Antibody variants against homoserine dehydrogenase

The starting design was an antibody Fv that sat across helices and adjoining loops of homoserine dehydrogenase from Pseudomonadota, possibly a single domain of the enzyme. All structures and binding effects described here were computed, not measured. Numbering runs sequentially along each chain and follows no antibody scheme.

Target: MTVVKSVSIADIAIVGLGDVGTRFLEEMLRLKDRGIRIVSVAETEDTPGRRLAAEQGIPLKTLDEIVAKGHTVDVIFDLTGSLSLRRMLREKMIETGNRHTIIAPETMARLLWAVVTDEVLDDAGHVRGY

Starting design: VH: QVQLVQSGAEVKKPGASVKVSCKASGYIFTDRAINWVRQATGQGLEWMGWIKPKNGKTGYAQKFQGRVTMTRNTSISTAYMELSSLRSEDTAVYYCARTLTPTRVDAFAYWGQGTTVTVSS VL: QSVLTQPPSVSAAPGQKVTISCSGSSSDLVRAWISWYQQLPGTAPKLLIYDNNQRASGIPDRFSGSKSGTSATLGITGLQTGDEADYYCGTYLPRGKKENVFGGGTKLTVL

Co-folded model of the target and the binder:
């Protein structure tokens, strides 16, 4: 008899729900019974991904709120493409003394995407902030 | 409440074209792809293609490539499927269906009521 | 090409359990995400299960899905006469033609 138990191996937050972030959110939702839990999202615009997060009951939070959760968030995926936002996140992590949370850039999200999907990546509409 | 309402039944002669409409409500129309699936009487489901209403991009099943055109009018939240060069084997119920999430092309969470297209001489 | 194979029919008595299989080639199924649809007579299909084992909104837990290797299974427990319908598996095949495909369907009769 096989008992499937949902054991969280990573609590993640997603910052930026544009085209890339929305795709990433969808793939992470597909993997929820593999121990990935999306604990919060941040998006300032009313995007399809932000609406999806609301439908799924995933809390919409500010950057300060996400960082204030401290060691309860394992990974923050920064999918905004904004260097200034990435710098701000690092500063907030230092200010709060958070040594647990990893800030993962879009490159890391794309690597995970390539590992977990059978799709050839199609970047139609993705935003690159460099 | 998400709803997809399709146009009424059509009777066509071989060689004609048919255009079926699918009006969406209860969600933001540009958020989700619309897929088209047909079913001949007593037969299984057959996928025809999808359209992303935001930008009008489409993906067609190879079987229908060259005969099918999928379009949309975002101002009235309506998707269309046009099938040309009709044959008797195109007689079927044609469904529109919406995907579960914004960028997925699978998992059809909501379906229209179906449109019967009859092709007979 | 890609063929999802389902038994043409299955039957069981009210209150019992039934399973419906969906199989295909290793290249099509090993990494596939399987959906299951119920089609009651005279109606459009209804999504029951997506991503192999996730119940769609409003679907009771007596409906379950699983996938092992090249075979996916829809399980229905506590059968009711209202479950009498056609059942389809489906998946997106990202390689090759990049198309959605459906199984041939299984007619469930509740005796």
């Amino acid at each position: 008899m096989t008992v499937v138990k949902s054991v969280s191996i990573a609590d993640i937050a997603i910052v930026g729900l544009g085209d890339v972030g929305t795709r990433f959110l969808e793939e992470m939702l597909r993997l929820k019974d593999r121990g990935i839990r999306i604990v919060s999202v941040a998006e300032t615009e009313d995007t399809p991904g932000r609406r999806l997060a609301a439908e799924q009951g995933i809390p919409l939070k500010t950057l300060d709120e996400i960082v204030a959760k401290g060691h309860t968030v394992d990974v923050i995926f920064d999918l905004t493409g904004s260097l200034s936002l990435r710098r701000m996140l690092r500063e907030k992590m230092i200010e709060t003394g958070n040594r647990h949370t990893i800030i993962a850039p879009e490159t890391m999200a794309r690597l995970l995407w390539a590992v977990v999907t059978d799709e050839v990546l199609d970047d139609a509409g993705h935003v690159r902030g460099y | 409440q998400v709803q997809l309402v399709q146009s009424g039944a059509e009777v066509k002669k071989p060689g004609a074209s048919v255009k079926v409409s699918c009006k969406a409500s209860g969600y933001i129309f540009t958020d989700r792809a619309i897929n088209w699936v047909r079913q001949a009487t007593g037969q299984g489901l057959e996928w025809m293609g999808w359209i992303k209403p935001k930008n009008g991009k489409t993906g067609y099943a190879q079987k229908f490539q060259g005969r099918v055109t999928m379009t949309r009018n975002t101002s009235i939240s309506t998707a269309y499927m046009e099938l040309s060069s009709l044959r008797s084997e195109d007689t079927a119920v044609y469904y529109c269906a919406r995907t579960l999430t914004p960028t997925r092309v699978d998992a059809f969470a909501y379906w229209g009521q179906g449109t019967t297209v009859t092709v007979s001489s | 090409q890609s063929v999802l194979t389902q038994p043409p029919s299955v039957s069981a008595a009210p209150g019992q359990k039934v399973t419906i299989s969906c199989s295909g080639s290793s290249s099509d199924l090993v990494r596939a995400w399987i959906s299951w649809y119920q089609q009651l007579p005279g109606t459009a299909p209804k999504l029951l299960i997506y991503d192999n084992n996730q119940r769609a909104s409003g679907i009771p837990d007596r409906f379950s899905g699983s996938k092992s290797g090249t075979s996916a299974t829809l399980g229905i427990t506590g059968l009711q006469t209202g479950d009498e319908a056609d059942y389809y598996c489906g998946t997106y095949l990202p390689r090759g033609k990049k198309e959605n495909v459906f199984g041939g369907g299984t007619k469930l009769t509740v005796l």

The heavy chain laid its third loop against target Glu26 and Leu52, while its first loop paired charges with target Arg51 and Glu55. The light chain gathered around target Arg30 and reached the target loop bearing Asp118. Each round was compared with the parent sequence, the best design up to that point, and only mutations from positive rounds were carried forward.

Round 1 changed heavy Asp31 to Ala and light Tyr50 to Gly, and the predicted effect was strongly negative. Heavy Asp31 had rested on target Pro48 and formed a salt bridge with target Arg51, which alanine cannot do. Light Tyr50, in the framework, had made no lasting target contact. The variant could not be placed reliably, and either mutation may have been responsible.

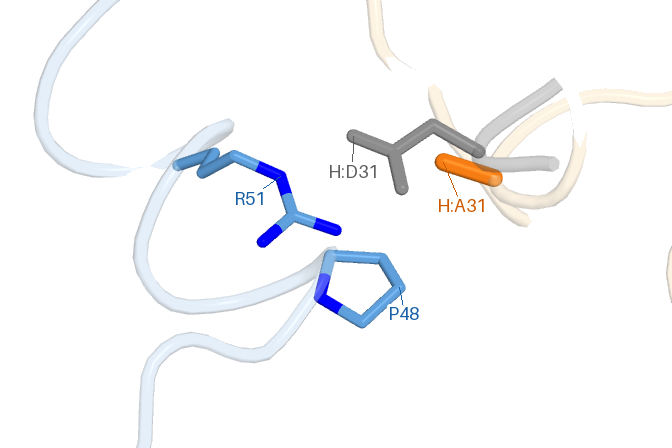
Heavy Asp31 to Ala is overlaid on the parent pose near target Pro48 and Arg51, with the old side chain gray, the new one orange and target residues blue. These views use one predicted model apiece and draw its polar contacts as dashes; the text counts only contacts that most of the models share.

In round 2, light Asp51 to Tyr had a positive predicted effect and entered the parent sequence. This second-loop position stayed against target Arg30 but gave up its salt bridge to that arginine, as did heavy Asp106. Heavy Arg104 gained a bridge to target Glu119 while nearing the like charge of target Arg23. These mixed changes did not clearly explain the gain.

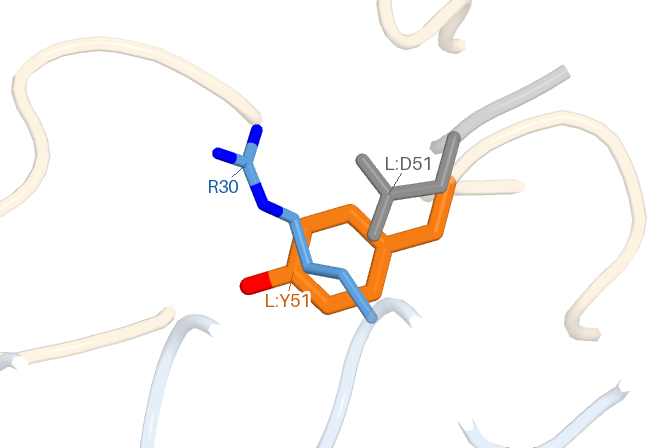
Light Asp51 to Tyr is shown beside target Arg30.

Round 3 paired heavy Asp31 to Ile with light Tyr92 to Met, for a strongly negative predicted effect. Isoleucine removed the charge facing target Arg51, whereas light Tyr92, in the third loop, had only grazed target Glu119. No dependable binding position emerged, and the two effects could not be separated.

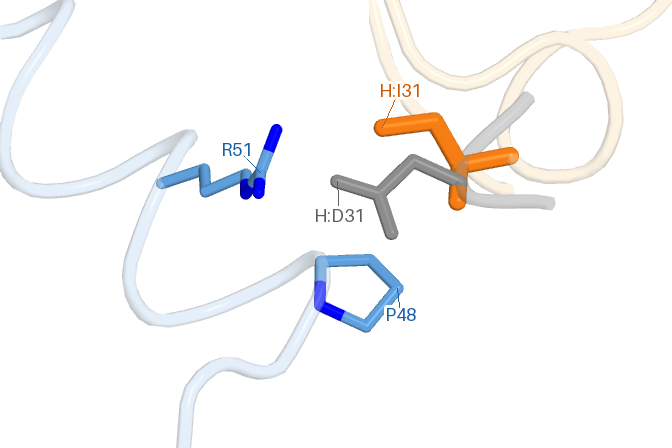
Heavy Asp31 to Ile is shown with target Pro48 and Arg51.

Heavy Pro102 to Ala, in round 4, was predicted to be strongly negative. The proline had nestled among target Thr22, Pro48 and Leu52, and without it the antibody's placement became uncertain. Its ring probably both filled this largely nonpolar patch and held the third loop in shape.

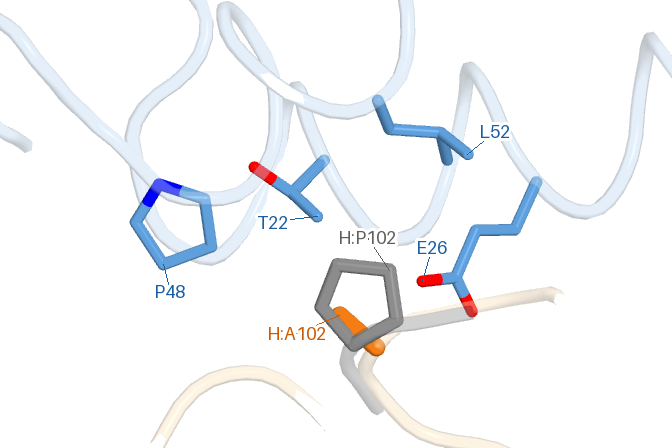
Heavy Pro102 to Ala appears among target Thr22, Glu26, Pro48 and Leu52.

Round 5 combined heavy Asp31 to Tyr and heavy Thr103 to Asp. The predicted effect was strongly negative, with no trustworthy model of the complex. Heavy Thr103 had touched target Thr22 and Arg23 and hydrogen bonded to target Glu26 through both backbone and side chain. Aspartate there might repel the glutamate, but tyrosine also removed the charge paired with target Arg51, so the cause remained open.

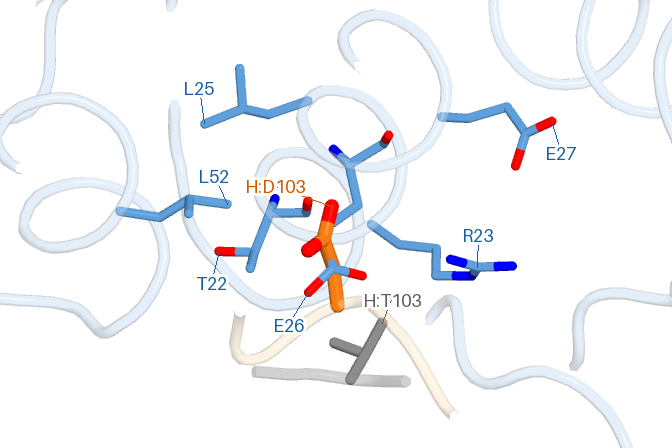
Heavy Thr103 to Asp is overlaid on the parent pose near target Thr22, Arg23 and Glu26.

For heavy Arg32 to His with light Arg95 to Tyr, in round 6, the predicted effect was negative. Both arginines had formed salt bridges, the heavy one with target Glu55 and the light one with target Asp118. The shorter, mostly uncharged histidine kept no stable contact, and the tyrosine merely brushed Asp118. Either lost pairing could have mattered.

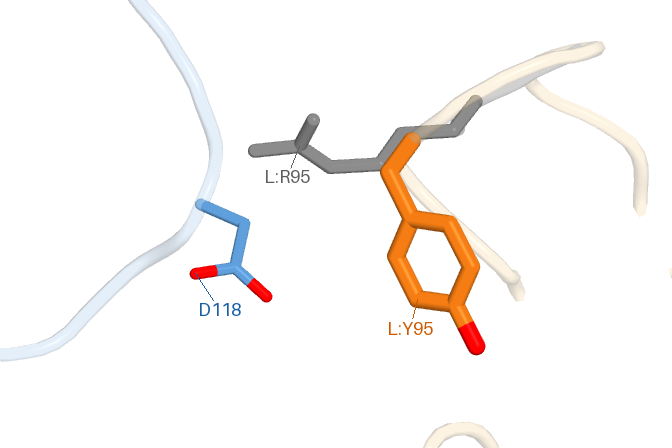
Light Arg95 to Tyr is shown beside target Asp118.

Round 7 changed light Asp28 to Glu, with a neutral predicted effect. The mutation lengthened a first-loop side chain while keeping its charge, and neither version consistently reached the target.

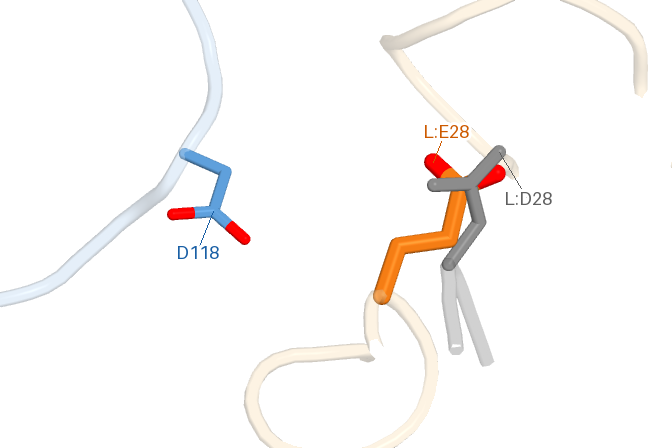
Light Asp28 to Glu is drawn with target Asp118.

Light Trp33 to Asp, in round 8, was also predicted to be neutral. This first-loop tryptophan had lain against target Arg30 and Leu31. Aspartate lost Leu31 but stayed on Arg30 and formed a salt bridge with it, while heavy Arg104 lost its bridge to target Glu119. The new charge pair may have offset the losses.

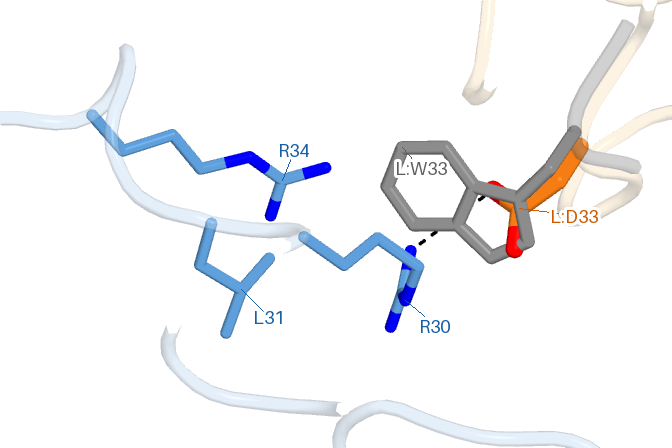
Light Trp33 to Asp appears with target Arg30, Leu31 and Arg34.

Round 9 took heavy Arg32 to His and heavy Lys57 to Met, and the predicted effect was negative. The bridge to target Glu55 disappeared again. Methionine, in the second loop, skimmed target Asp122, where lysine had made no lasting contact. Packing also shifted, with heavy Thr103 easing off target Glu26 and light Tyr51 meeting target Leu29. The histidine shared with round 6 was the likelier cause, though it was not isolated.

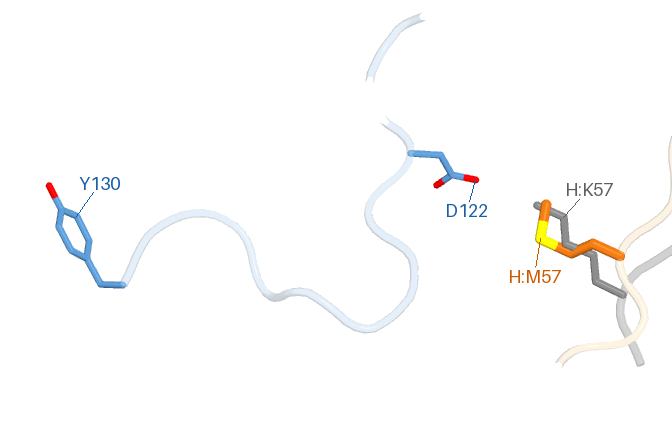
Heavy Lys57 to Met is shown with target Asp122 and Tyr130.

In round 10, light Tyr92 to Trp had no appreciable predicted effect. Either ring only grazed target Glu119, so the extra bulk apparently added little. Light Arg95 lost its salt bridge to target Asp118 without an evident cost.

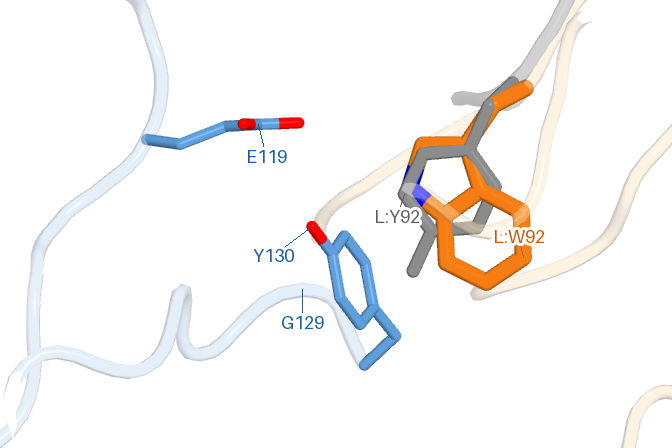
Light Tyr92 to Trp is drawn with target Glu119, Gly129 and Tyr130.

Round 11 joined heavy Thr101 to Phe with light Asp28 to Glu. The predicted effect was positive, and both entered the parent sequence. In the heavy third loop, phenylalanine gave up threonine's hydrogen bond to target Glu26 but still pressed against that residue and target Leu52. Light Glu28 made no steady contact, and light Arg95 lost its bridge to target Asp118. Since the light mutation alone had been neutral, phenylalanine probably supplied the gain, perhaps by covering the leucine with more nonpolar surface.

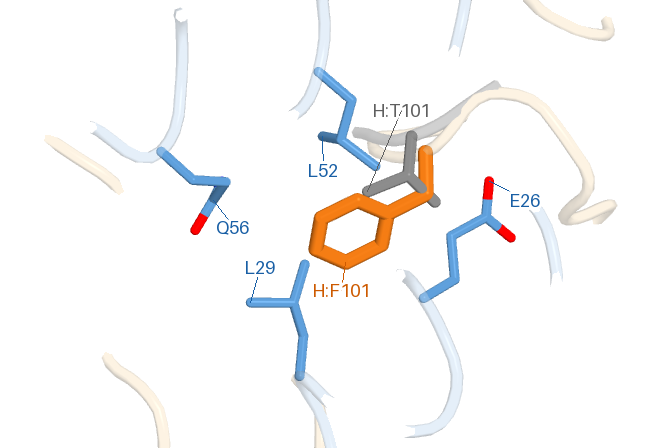
Heavy Thr101 to Phe appears among target Glu26, Leu29, Leu52 and Gln56.

Light Tyr51 to Asp and light Gln54 to His, in round 12, together had a positive predicted effect and were carried forward. Aspartate restored the salt bridge to target Arg30. Further along the second loop, glutamine had hydrogen bonded to target Lys32, whereas histidine bonded to the Arg30 backbone and lay against target Arg30, Lys32 and Asp33. Heavy Arg104 left target Arg23 and Glu119 to engage Glu26 and Arg30, and light Trp33 gained a hydrogen bond to the backbone of target Val116. A closer fit around Arg30 may explain the result, but neither mutation could be credited alone.

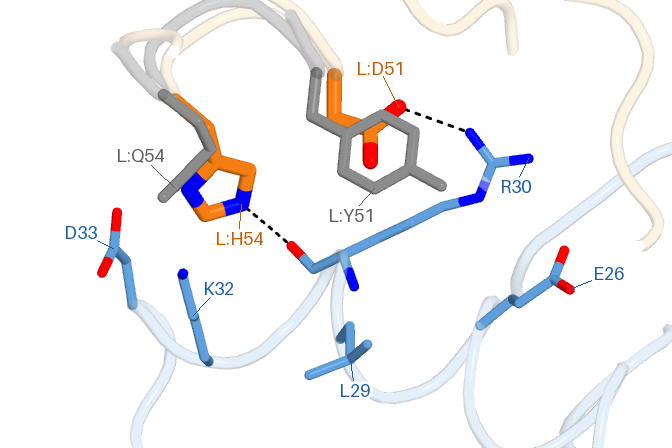
Light Gln54 to His and light Tyr51 to Asp are shown with target Arg30, Lys32 and Asp33.

Round 13 changed light Trp33 to Met, with a strongly negative predicted effect. Methionine still touched target Arg30 but lost the packing and hydrogen bond at target Val116. Light Asp51 also came away from Arg30, and light Arg31 lost its bond to the backbone of target Ala114. Unlike the aspartate tolerated here in an earlier parent sequence, methionine offered no compensating charge, which may account for the difference.

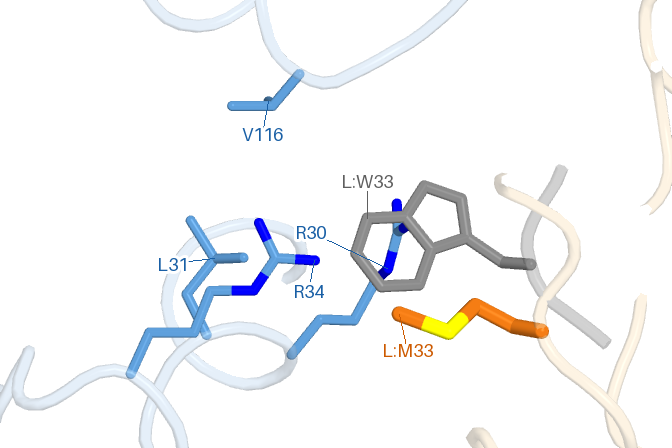
Light Trp33 to Met is drawn with target Arg30, Leu31, Arg34 and Val116.

For heavy Arg32 to Tyr, in round 14, the predicted effect was strongly negative. The salt bridge to target Glu55 gave way to a glancing touch. Among other shifts, heavy Pro102 lost target Leu52 and light Trp33 lost its hydrogen bond to target Val116. Together with the histidine variants, this suggested that a ring could not replace a long, positively charged side chain here.

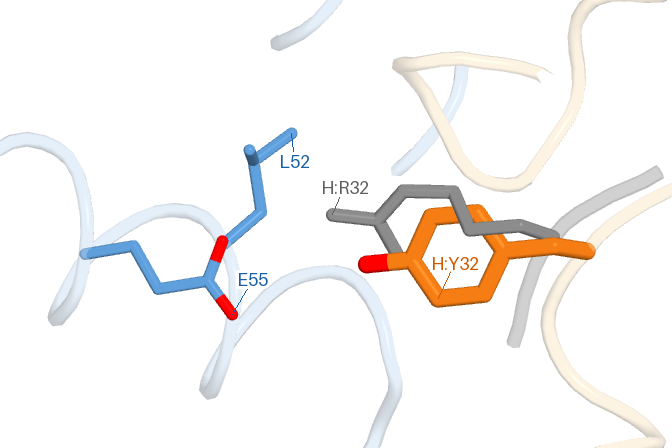
Heavy Arg32 to Tyr appears with target Leu52 and Glu55.

Round 15, light Lys98 to Ser, was neutral in the prediction. Neither side chain at this third-loop position held a contact with the target, so the charge seemed dispensable.

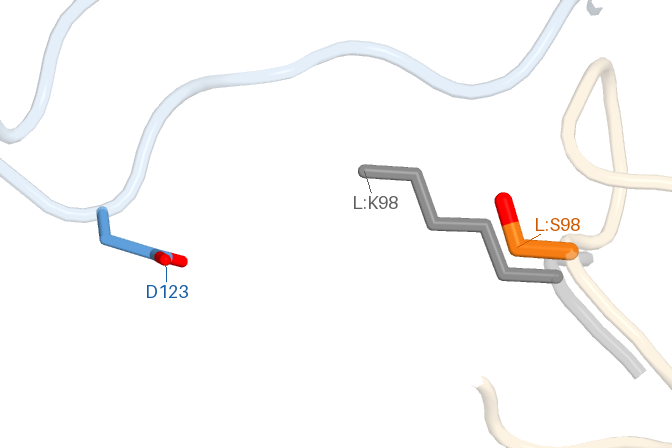
Light Lys98 to Ser is shown with target Asp123.

Heavy Arg104 to Tyr and light Glu28 to His gave round 16 a strongly negative predicted effect. The arginine had lain against target Glu26 and, despite their like charges, target Arg30, with its backbone bonded to Glu26. Light Glu28 had only brushed target Asp118. The heavy mutation was therefore the likelier cause, but the variant could not be placed reliably and neither change was tried alone.

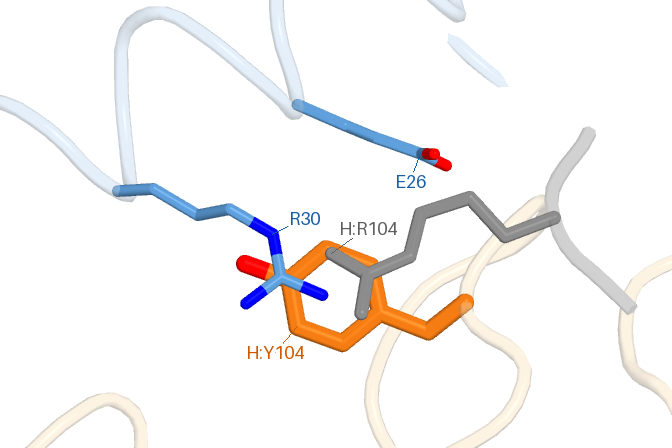
Heavy Arg104 to Tyr is drawn with target Glu26 and Arg30.

In round 17, light Asp51 to Leu was predicted to be strongly negative. Leucine touched target Arg30 without a salt bridge, and heavy Arg104 lost its hold on target Glu26 and Arg30. Lost charge could not be the whole explanation, since tyrosine had been favored here in round 2. Arginine may accept a carboxylate or an aromatic ring more readily than an aliphatic side chain, or the changed neighbors may have mattered.

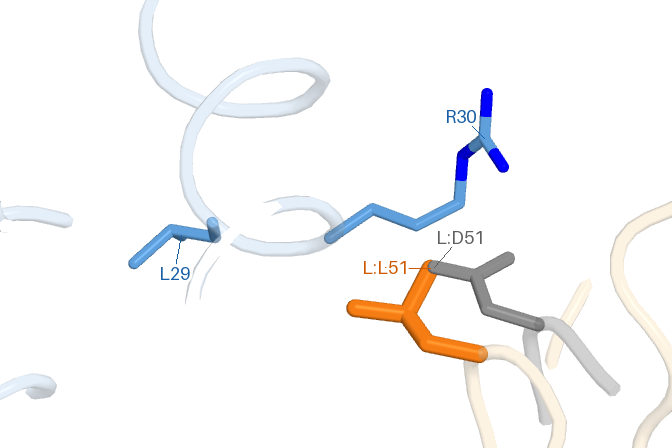
Light Asp51 to Leu appears with target Leu29 and Arg30.

The best design was the one from round 12, which differed from the start by heavy Thr101 to Phe, light Asp28 to Glu and light Gln54 to His. Their combined predicted effect was strongly positive, and the interface was modelled with confidence.

Final design: VH: QVQLVQSGAEVKKPGASVKVSCKASGYIFTDRAINWVRQATGQGLEWMGWIKPKNGKTGYAQKFQGRVTMTRNTSISTAYMELSSLRSEDTAVYYCARTLFPTRVDAFAYWGQGTTVTVSS VL: QSVLTQPPSVSAAPGQKVTISCSGSSSELVRAWISWYQQLPGTAPKLLIYDNNHRASGIPDRFSGSKSGTSATLGITGLQTGDEADYYCGTYLPRGKKENVFGGGTKLTVL

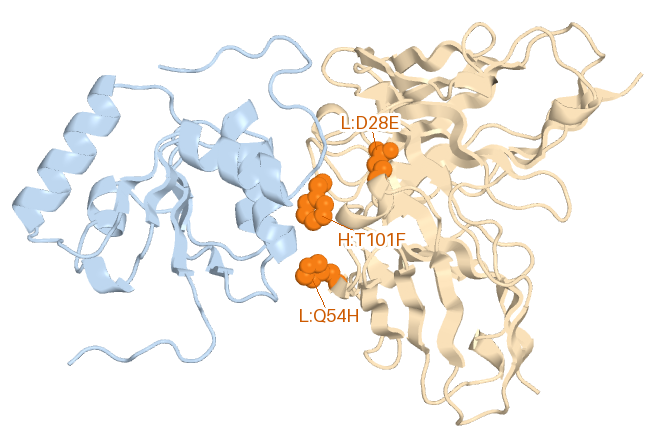
The final complex is shown with the target pale blue, the antibody pale orange and side chains that differ from the start as orange spheres.

Overall, the predictions favored a heavy third loop with aromatic Phe101 and rigid Pro102 over target Leu52, followed by Thr103 and Arg104 hydrogen bonding to target Glu26. They favored complementary charges alongside it: heavy Arg32 opposite target Glu55 and, on the evidence of paired mutations only, heavy Asp31 opposite target Arg51. Around target Arg30, the preferred combination was light Trp33, Asp51 and His54, an acid accompanied by rings that both packed and bonded to the target backbone. Light Arg31 and Arg95 met target Asp118, although the Arg95 bridge seemed expendable, and light positions 28, 92 and 98 each tolerated a substitution. The predictions argued against shrinking heavy Pro102, removing the heavy first-loop charges, or putting nonpolar, nonaromatic side chains at light positions 33 and 51.